Nanobody design against a tail protein

The target is a tail protein, or possibly one domain of it: MSNETDNVITLETPIKRGEQLINSVTLMKPNAGTLRGLSLASVANADVDALIKVLPRITSPSLTEQEVGALDLVDMVALAGKVVGFLSPASAQ

The starting nanobody, numbered sequentially along its chain: QVQLVESGGGLVQAGGSLRLSCAASGSLSGVLAYGWYRQAPGKQRELVAAIMRSGSTLYADSVKGRFTISRDNAKNTVYLQMNSLKPGDTAVYYCNLKKLEDGEWKSYWGQGTQVTVSS

All structures and outcomes here are model predictions, and none has been checked by experiment.

Trial 1. S54Q is predicted to bind far worse than the starting design. The binder's S54, in CDR2, lies against target loop residue D47 and forms a backbone-to-backbone hydrogen bond with target N45. The glutamine variant cannot be placed reliably, perhaps because a longer side chain fits poorly where the backbones come so close.

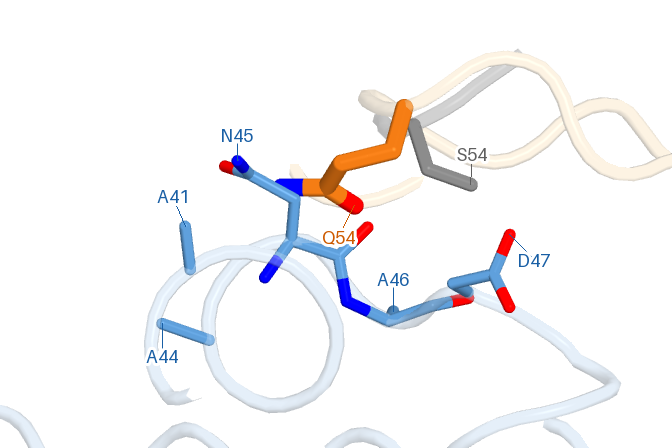
S54Q, overlaid on the earlier pose near target N45, A46 and D47, with the old side chain gray, the new one orange and the target blue. In every panel, a dashed line is a polar contact in that particular model; only those that persist from model to model count as bonds in the text.

Trial 2. S54A+S56I+G103T ranks much lower, with no dependable binding mode. The CDR2 replacements both remove hydroxyls, including the one on S56, which hydrogen-bonds to target D47 and the V48 backbone. G103, in CDR3, has no lasting contact to lose. The missing polar groups are a plausible cause, though no replacement is tested alone.

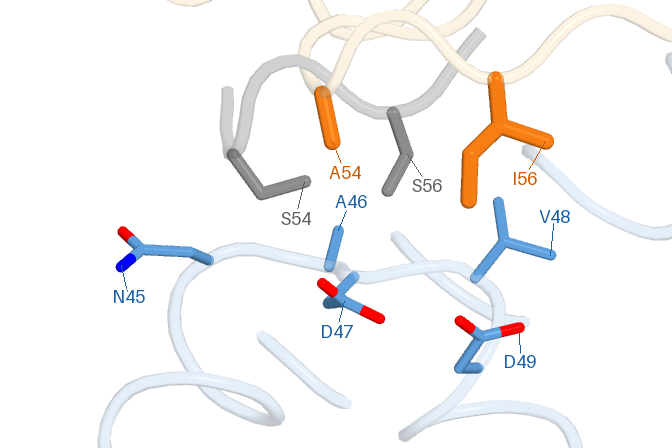
S54A and S56I beside target N45, D47 and V48.

Trial 3. R53T is predicted to impair binding severely. This CDR2 arginine rests against target N45 and hydrogen-bonds to it and to the target's A44 backbone. Threonine only grazes N45, probably because it lacks the reach to make those bonds.

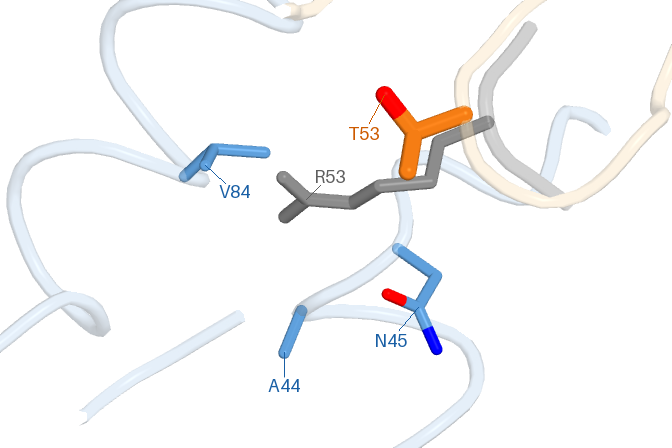
R53T with target A44, N45 and V84.

Trial 4. With G30L+M52L+L100W, the modelled interaction gets stronger. In CDR3, L100 only brushes target S88, whereas tryptophan covers G85 and S88 and hydrogen-bonds to the P89 backbone. In CDR2, L52 keeps methionine's contact with target A46, and CDR1 position 30 stays off the interface. Binder S54 gains a bond to the target's A46 backbone, while R53 and S56 lose their bonds to N45 and D47, respectively. The tryptophan is the likeliest contributor, but its effect is not isolated. All three replacements carry forward.

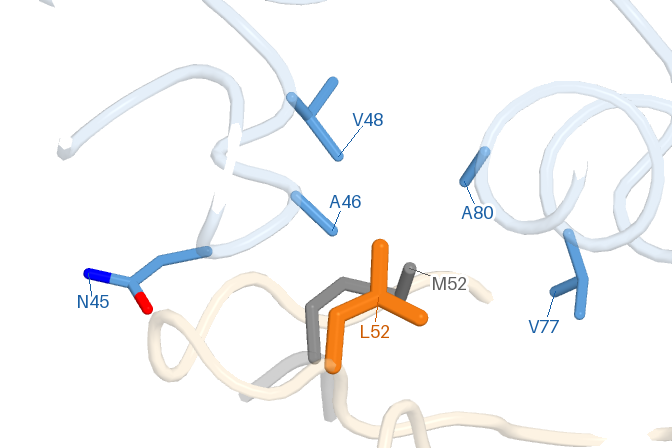
M52L near target A46, V48, V77 and A80.

Trial 5. L58F ranks far below the best design so far. The CDR2 leucine sits among the target's hydrophobic helical residues V48, L73 and M76. Phenylalanine is also hydrophobic, yet leaves the binder's placement uncertain, suggesting that a rigid ring is too large or the wrong shape here.

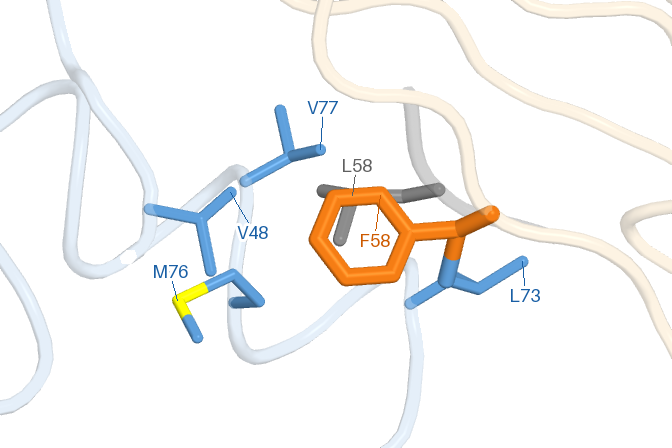
L58F among target V48, L73, M76 and V77.

Trial 6. L52F+K98E+W100L is predicted to be very harmful, and no convincing complex emerges. The replacements enlarge the side chain facing target A46, reverse the charge of a CDR3 lysine lying against target V77, and remove the tryptophan that reaches P89. Any of them could be responsible on this evidence.

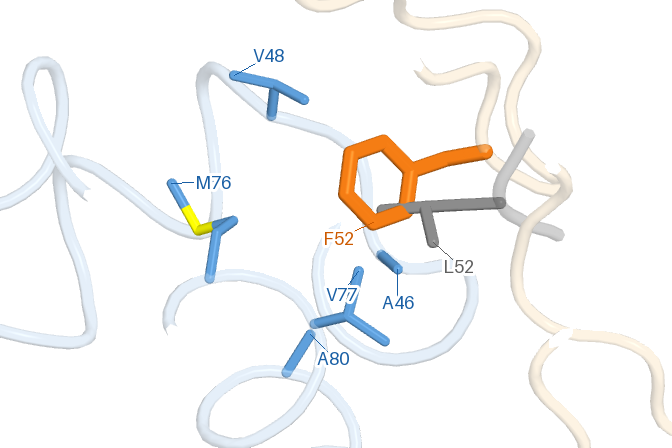
L52F near target A46, V48, V77 and A80.

Trial 7. For L32S+W100H+D102S, predicted binding is much worse. In CDR1, serine still meets target V84 but offers less hydrophobic surface than leucine. H100 keeps target G85 while losing S88 and the P89 bond, and CDR3 position 102 gives up a faint contact with target S91. Other contacts shift too: binder L30 reaches S88 and L52 reaches A80, but L58 leaves V48. The smaller side chains at 32 and 100 may cover the target helix less well.

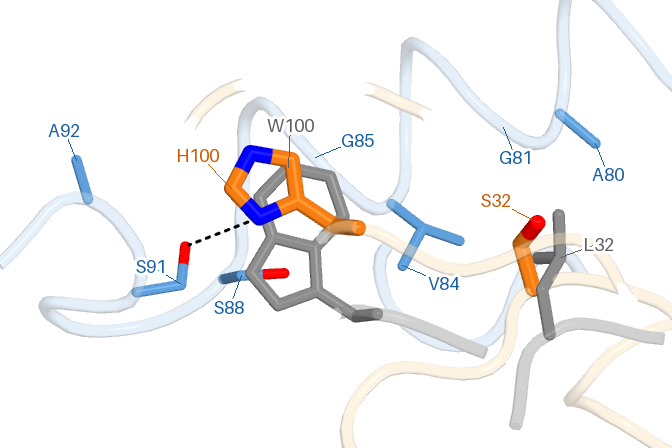
L32S and W100H along target V84, G85 and S88.

Trial 8. L52F+K99N+K106V is predicted to improve binding. Where L52 meets only target A46, phenylalanine also reaches V48, V77 and A80, apparently filling a hydrophobic hollow. Binder L32 adds target A80 and G81, and R53 trades its A44 backbone bond for one to N45. CDR3 positions 99 and 106 make no persistent contact before or after, so F52 is the probable, though unproven, source of the gain. Its success here points to K98E or W100L as the trouble in trial 6. This variant becomes the best design so far.

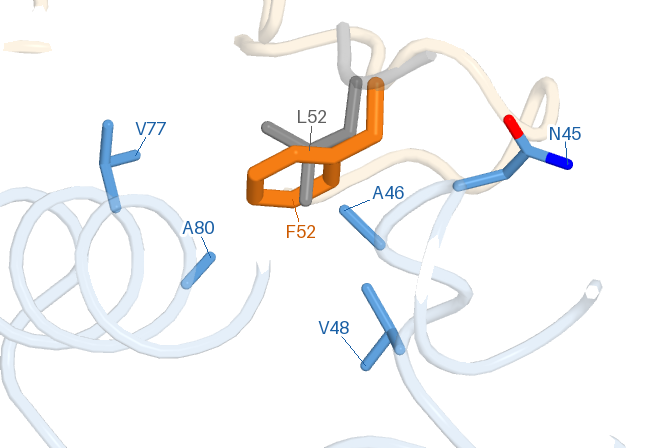
L52F with target A46, V48, V77 and A80.

Trial 9. L32M+A50G+S54W ranks far lower, and its position on the target is unresolved. Methionine replaces a leucine lying along target A80, G81 and V84, while glycine removes a CDR2 methyl group that skims target V77. Tryptophan puts a very large ring beside target N45 and D47. That would fit the crowding suspected in trial 1, although the other replacements may contribute.

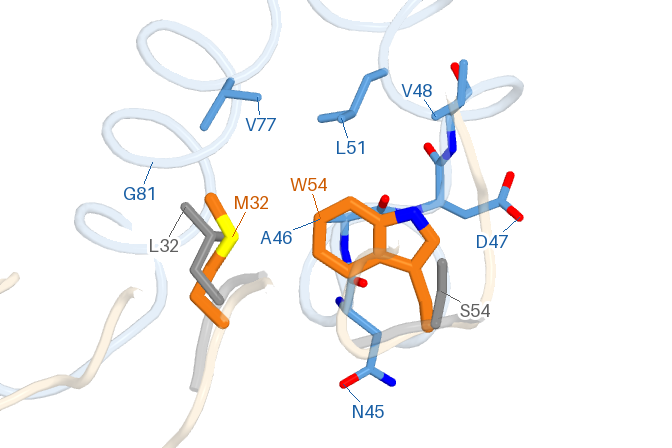
L32M and S54W, overlaid on the earlier pose, with target N45, D47, V77 and G81.

Trial 10. R53G+S56E+W100R is predicted to weaken binding greatly, leaving no trustworthy pose. Glycine removes the side chain that bonds to target N45, and arginine replaces the aromatic ring over target G85 and S88. Glutamate brings a negative charge next to target D47, where repulsion is plausible. Their separate costs are unknown.

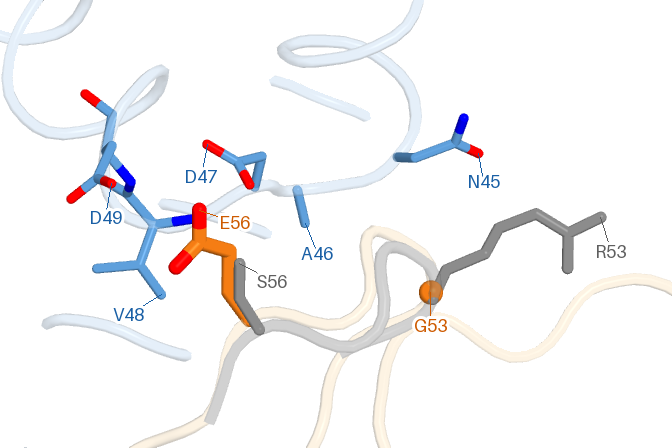
R53G and S56E, overlaid on the earlier pose, near target N45, D47 and V48.

Trial 11. A50P is predicted to bind better. Alanine makes only glancing contact with target V77, while proline sits firmly against it. The ring probably fills a small hydrophobic gap and may also stiffen the start of CDR2. The gain belongs to this replacement alone, and it is carried forward.

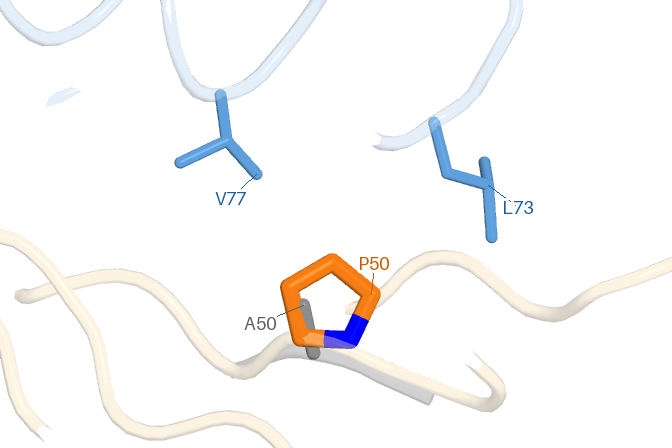
A50P beside target L73 and V77.

Trial 12. S54L makes the modelled interaction much weaker. Leucine still touches target N45 but loses the backbone bond to it and the contact with D47. Other hydrogen bonds present in the best design so far also disappear: binder S56 to target D47, W100 to P89, and G103 to A90. Extra bulk in CDR2 may shift the binder enough to disturb CDR3.

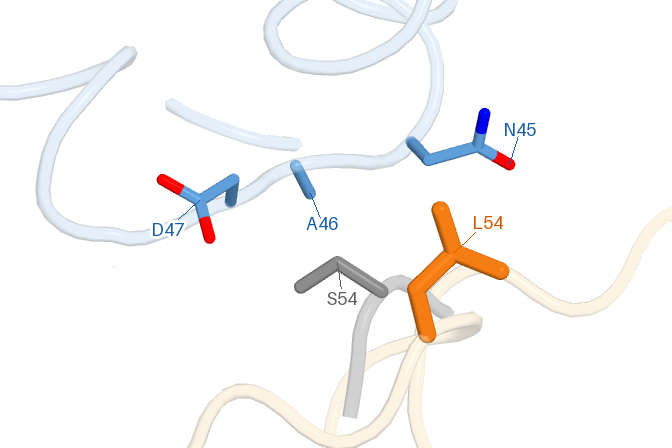
S54L beside target N45, A46 and D47.

Trial 13. K98M is predicted to be harmless, ranking about level with the best design so far. Methionine touches target V77 more lightly than lysine does, so neither a positive charge nor close contact seems essential here. With no gain, K98 stays.

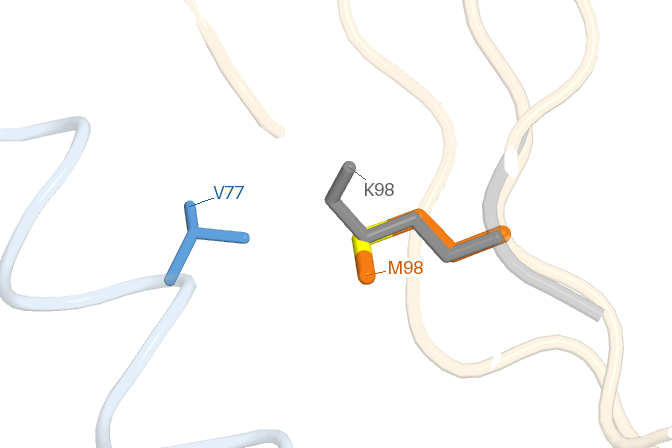
K98M next to target V77.

Trial 14. F52A+S56G+Y59E ranks much lower and yields no reliable complex. Alanine removes the ring from the hollow between target A46, V48, V77 and A80, and glycine removes the hydroxyl serving target D47 and V48. Y59, in CDR2, only brushes target L73, so the first two replacements are the likelier causes.

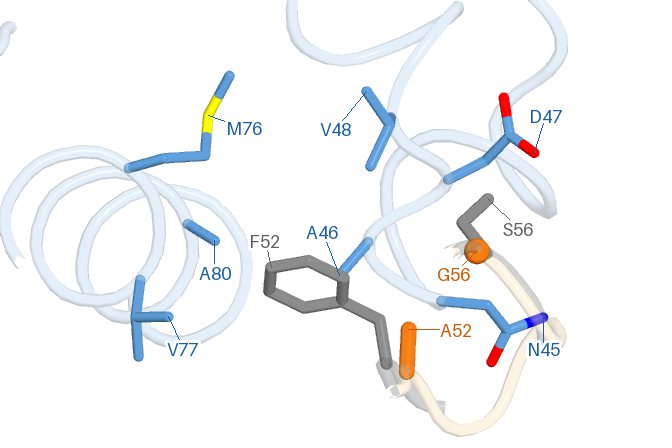
F52A and S56G, overlaid on the earlier pose, with target A46, D47, V48, V77 and A80.

Trial 15. S54N+Y59R+D102L is predicted to bind far worse. Asparagine keeps the backbone bond with target N45 and gains a bond to D47, while binder S56 loses its own bond to D47. R59 skims target L73 as tyrosine does. L102 drops faint contacts with target A90, S91 and A92, and binder W100 picks up A92. These modest changes do not explain so large a fall.

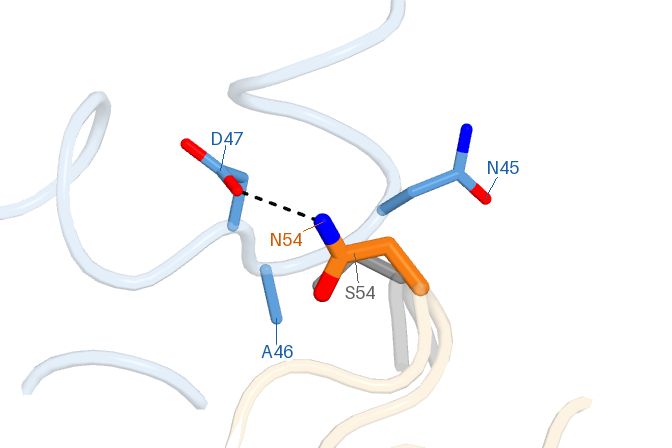
S54N with target N45, A46 and D47.

Trial 16. S54K is predicted to impair binding, though less drastically than leucine or glutamine at this position. Lysine forms no salt bridge with target D47 and retains only contact with N45, without the backbone bond. Binder S56 also loses its D47 bond and its close fit against target V48. Fit appears to matter more here than opposite charge.

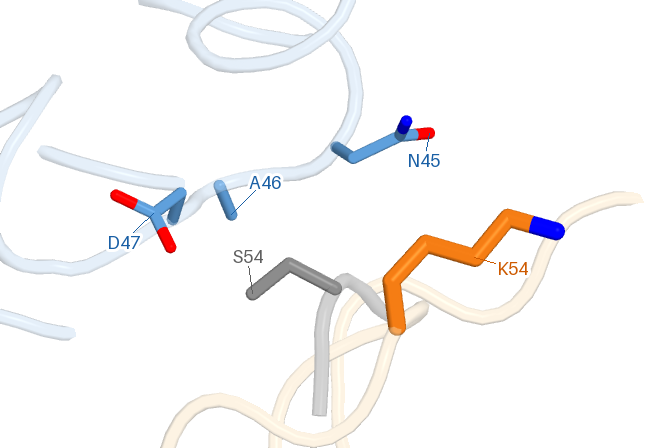
S54K near target N45, A46 and D47.

Trial 17. With L32T+F52H+S56A, the design ranks far lower and cannot be positioned with confidence. Threonine shortens the side chain along target A80, G81 and V84, histidine puts a polar ring into the hydrophobic hollow, and alanine cannot make serine's side-chain bonds at target D47 and V48. Each could plausibly hurt, but their effects cannot be separated.

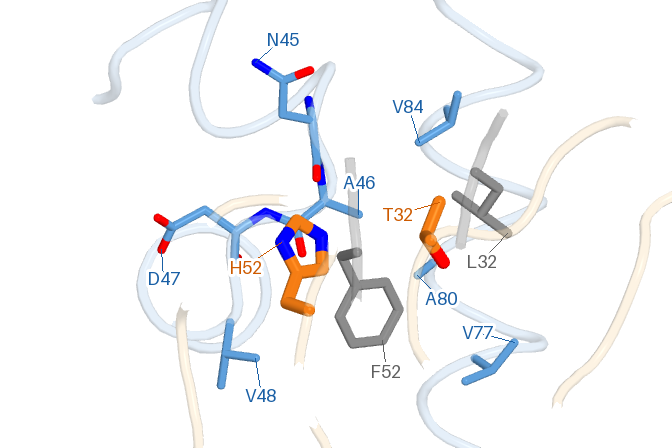
L32T and F52H with target A46, V48, V77, A80 and V84.

The best design overall comes from trial 11 and carries G30L+A50P+M52F+K99N+L100W+K106V relative to the start. It is predicted to bind far better than the starting nanobody, with a confidently modelled interface.

Its sequence is: QVQLVESGGGLVQAGGSLRLSCAASGSLSLVLAYGWYRQAPGKQRELVAPIFRSGSTLYADSVKGRFTISRDNAKNTVYLQMNSLKPGDTAVYYCNLKNWEDGEWVSYWGQGTQVTVSS

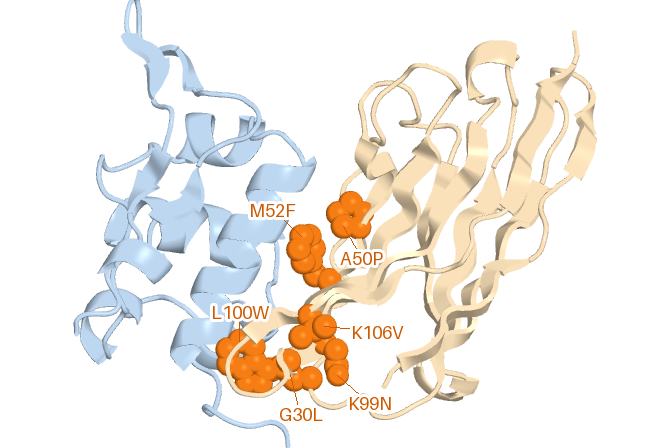
The whole final complex, with the target pale blue, the binder pale orange and side chains that differ from the start as orange spheres.

The predictions favor a binder that covers the target's helical face with well-fitted hydrophobic side chains. Binder P50 meets V77, F52 fills the space between A46, V48, V77 and A80, and L58 sits against V48, L73 and M76. Framework L47 covers target L73 and V74, while L32 and W105 lie over G81 and V84. Further along, the predictions favor tryptophan at binder position 100, covering target G85 and S88 and bonding to the P89 backbone. Several of these preferences rest on combined replacements, and those of L47 and W105 are untested.

Around target N45 and D47, the predictions favor a precise polar fit: a long hydrogen-bonding arginine at binder position 53 and small serines at 54 and 56. Every variant that changes one of these ranks lower, although position 56 is never changed alone. Binder position 98 tolerates methionine. The main things to avoid are larger side chains at 54, a short one at 53 and phenylalanine at 58, and probably also the loss of the hydroxyl at 56 or smaller or more polar residues at 32, 52 and 100.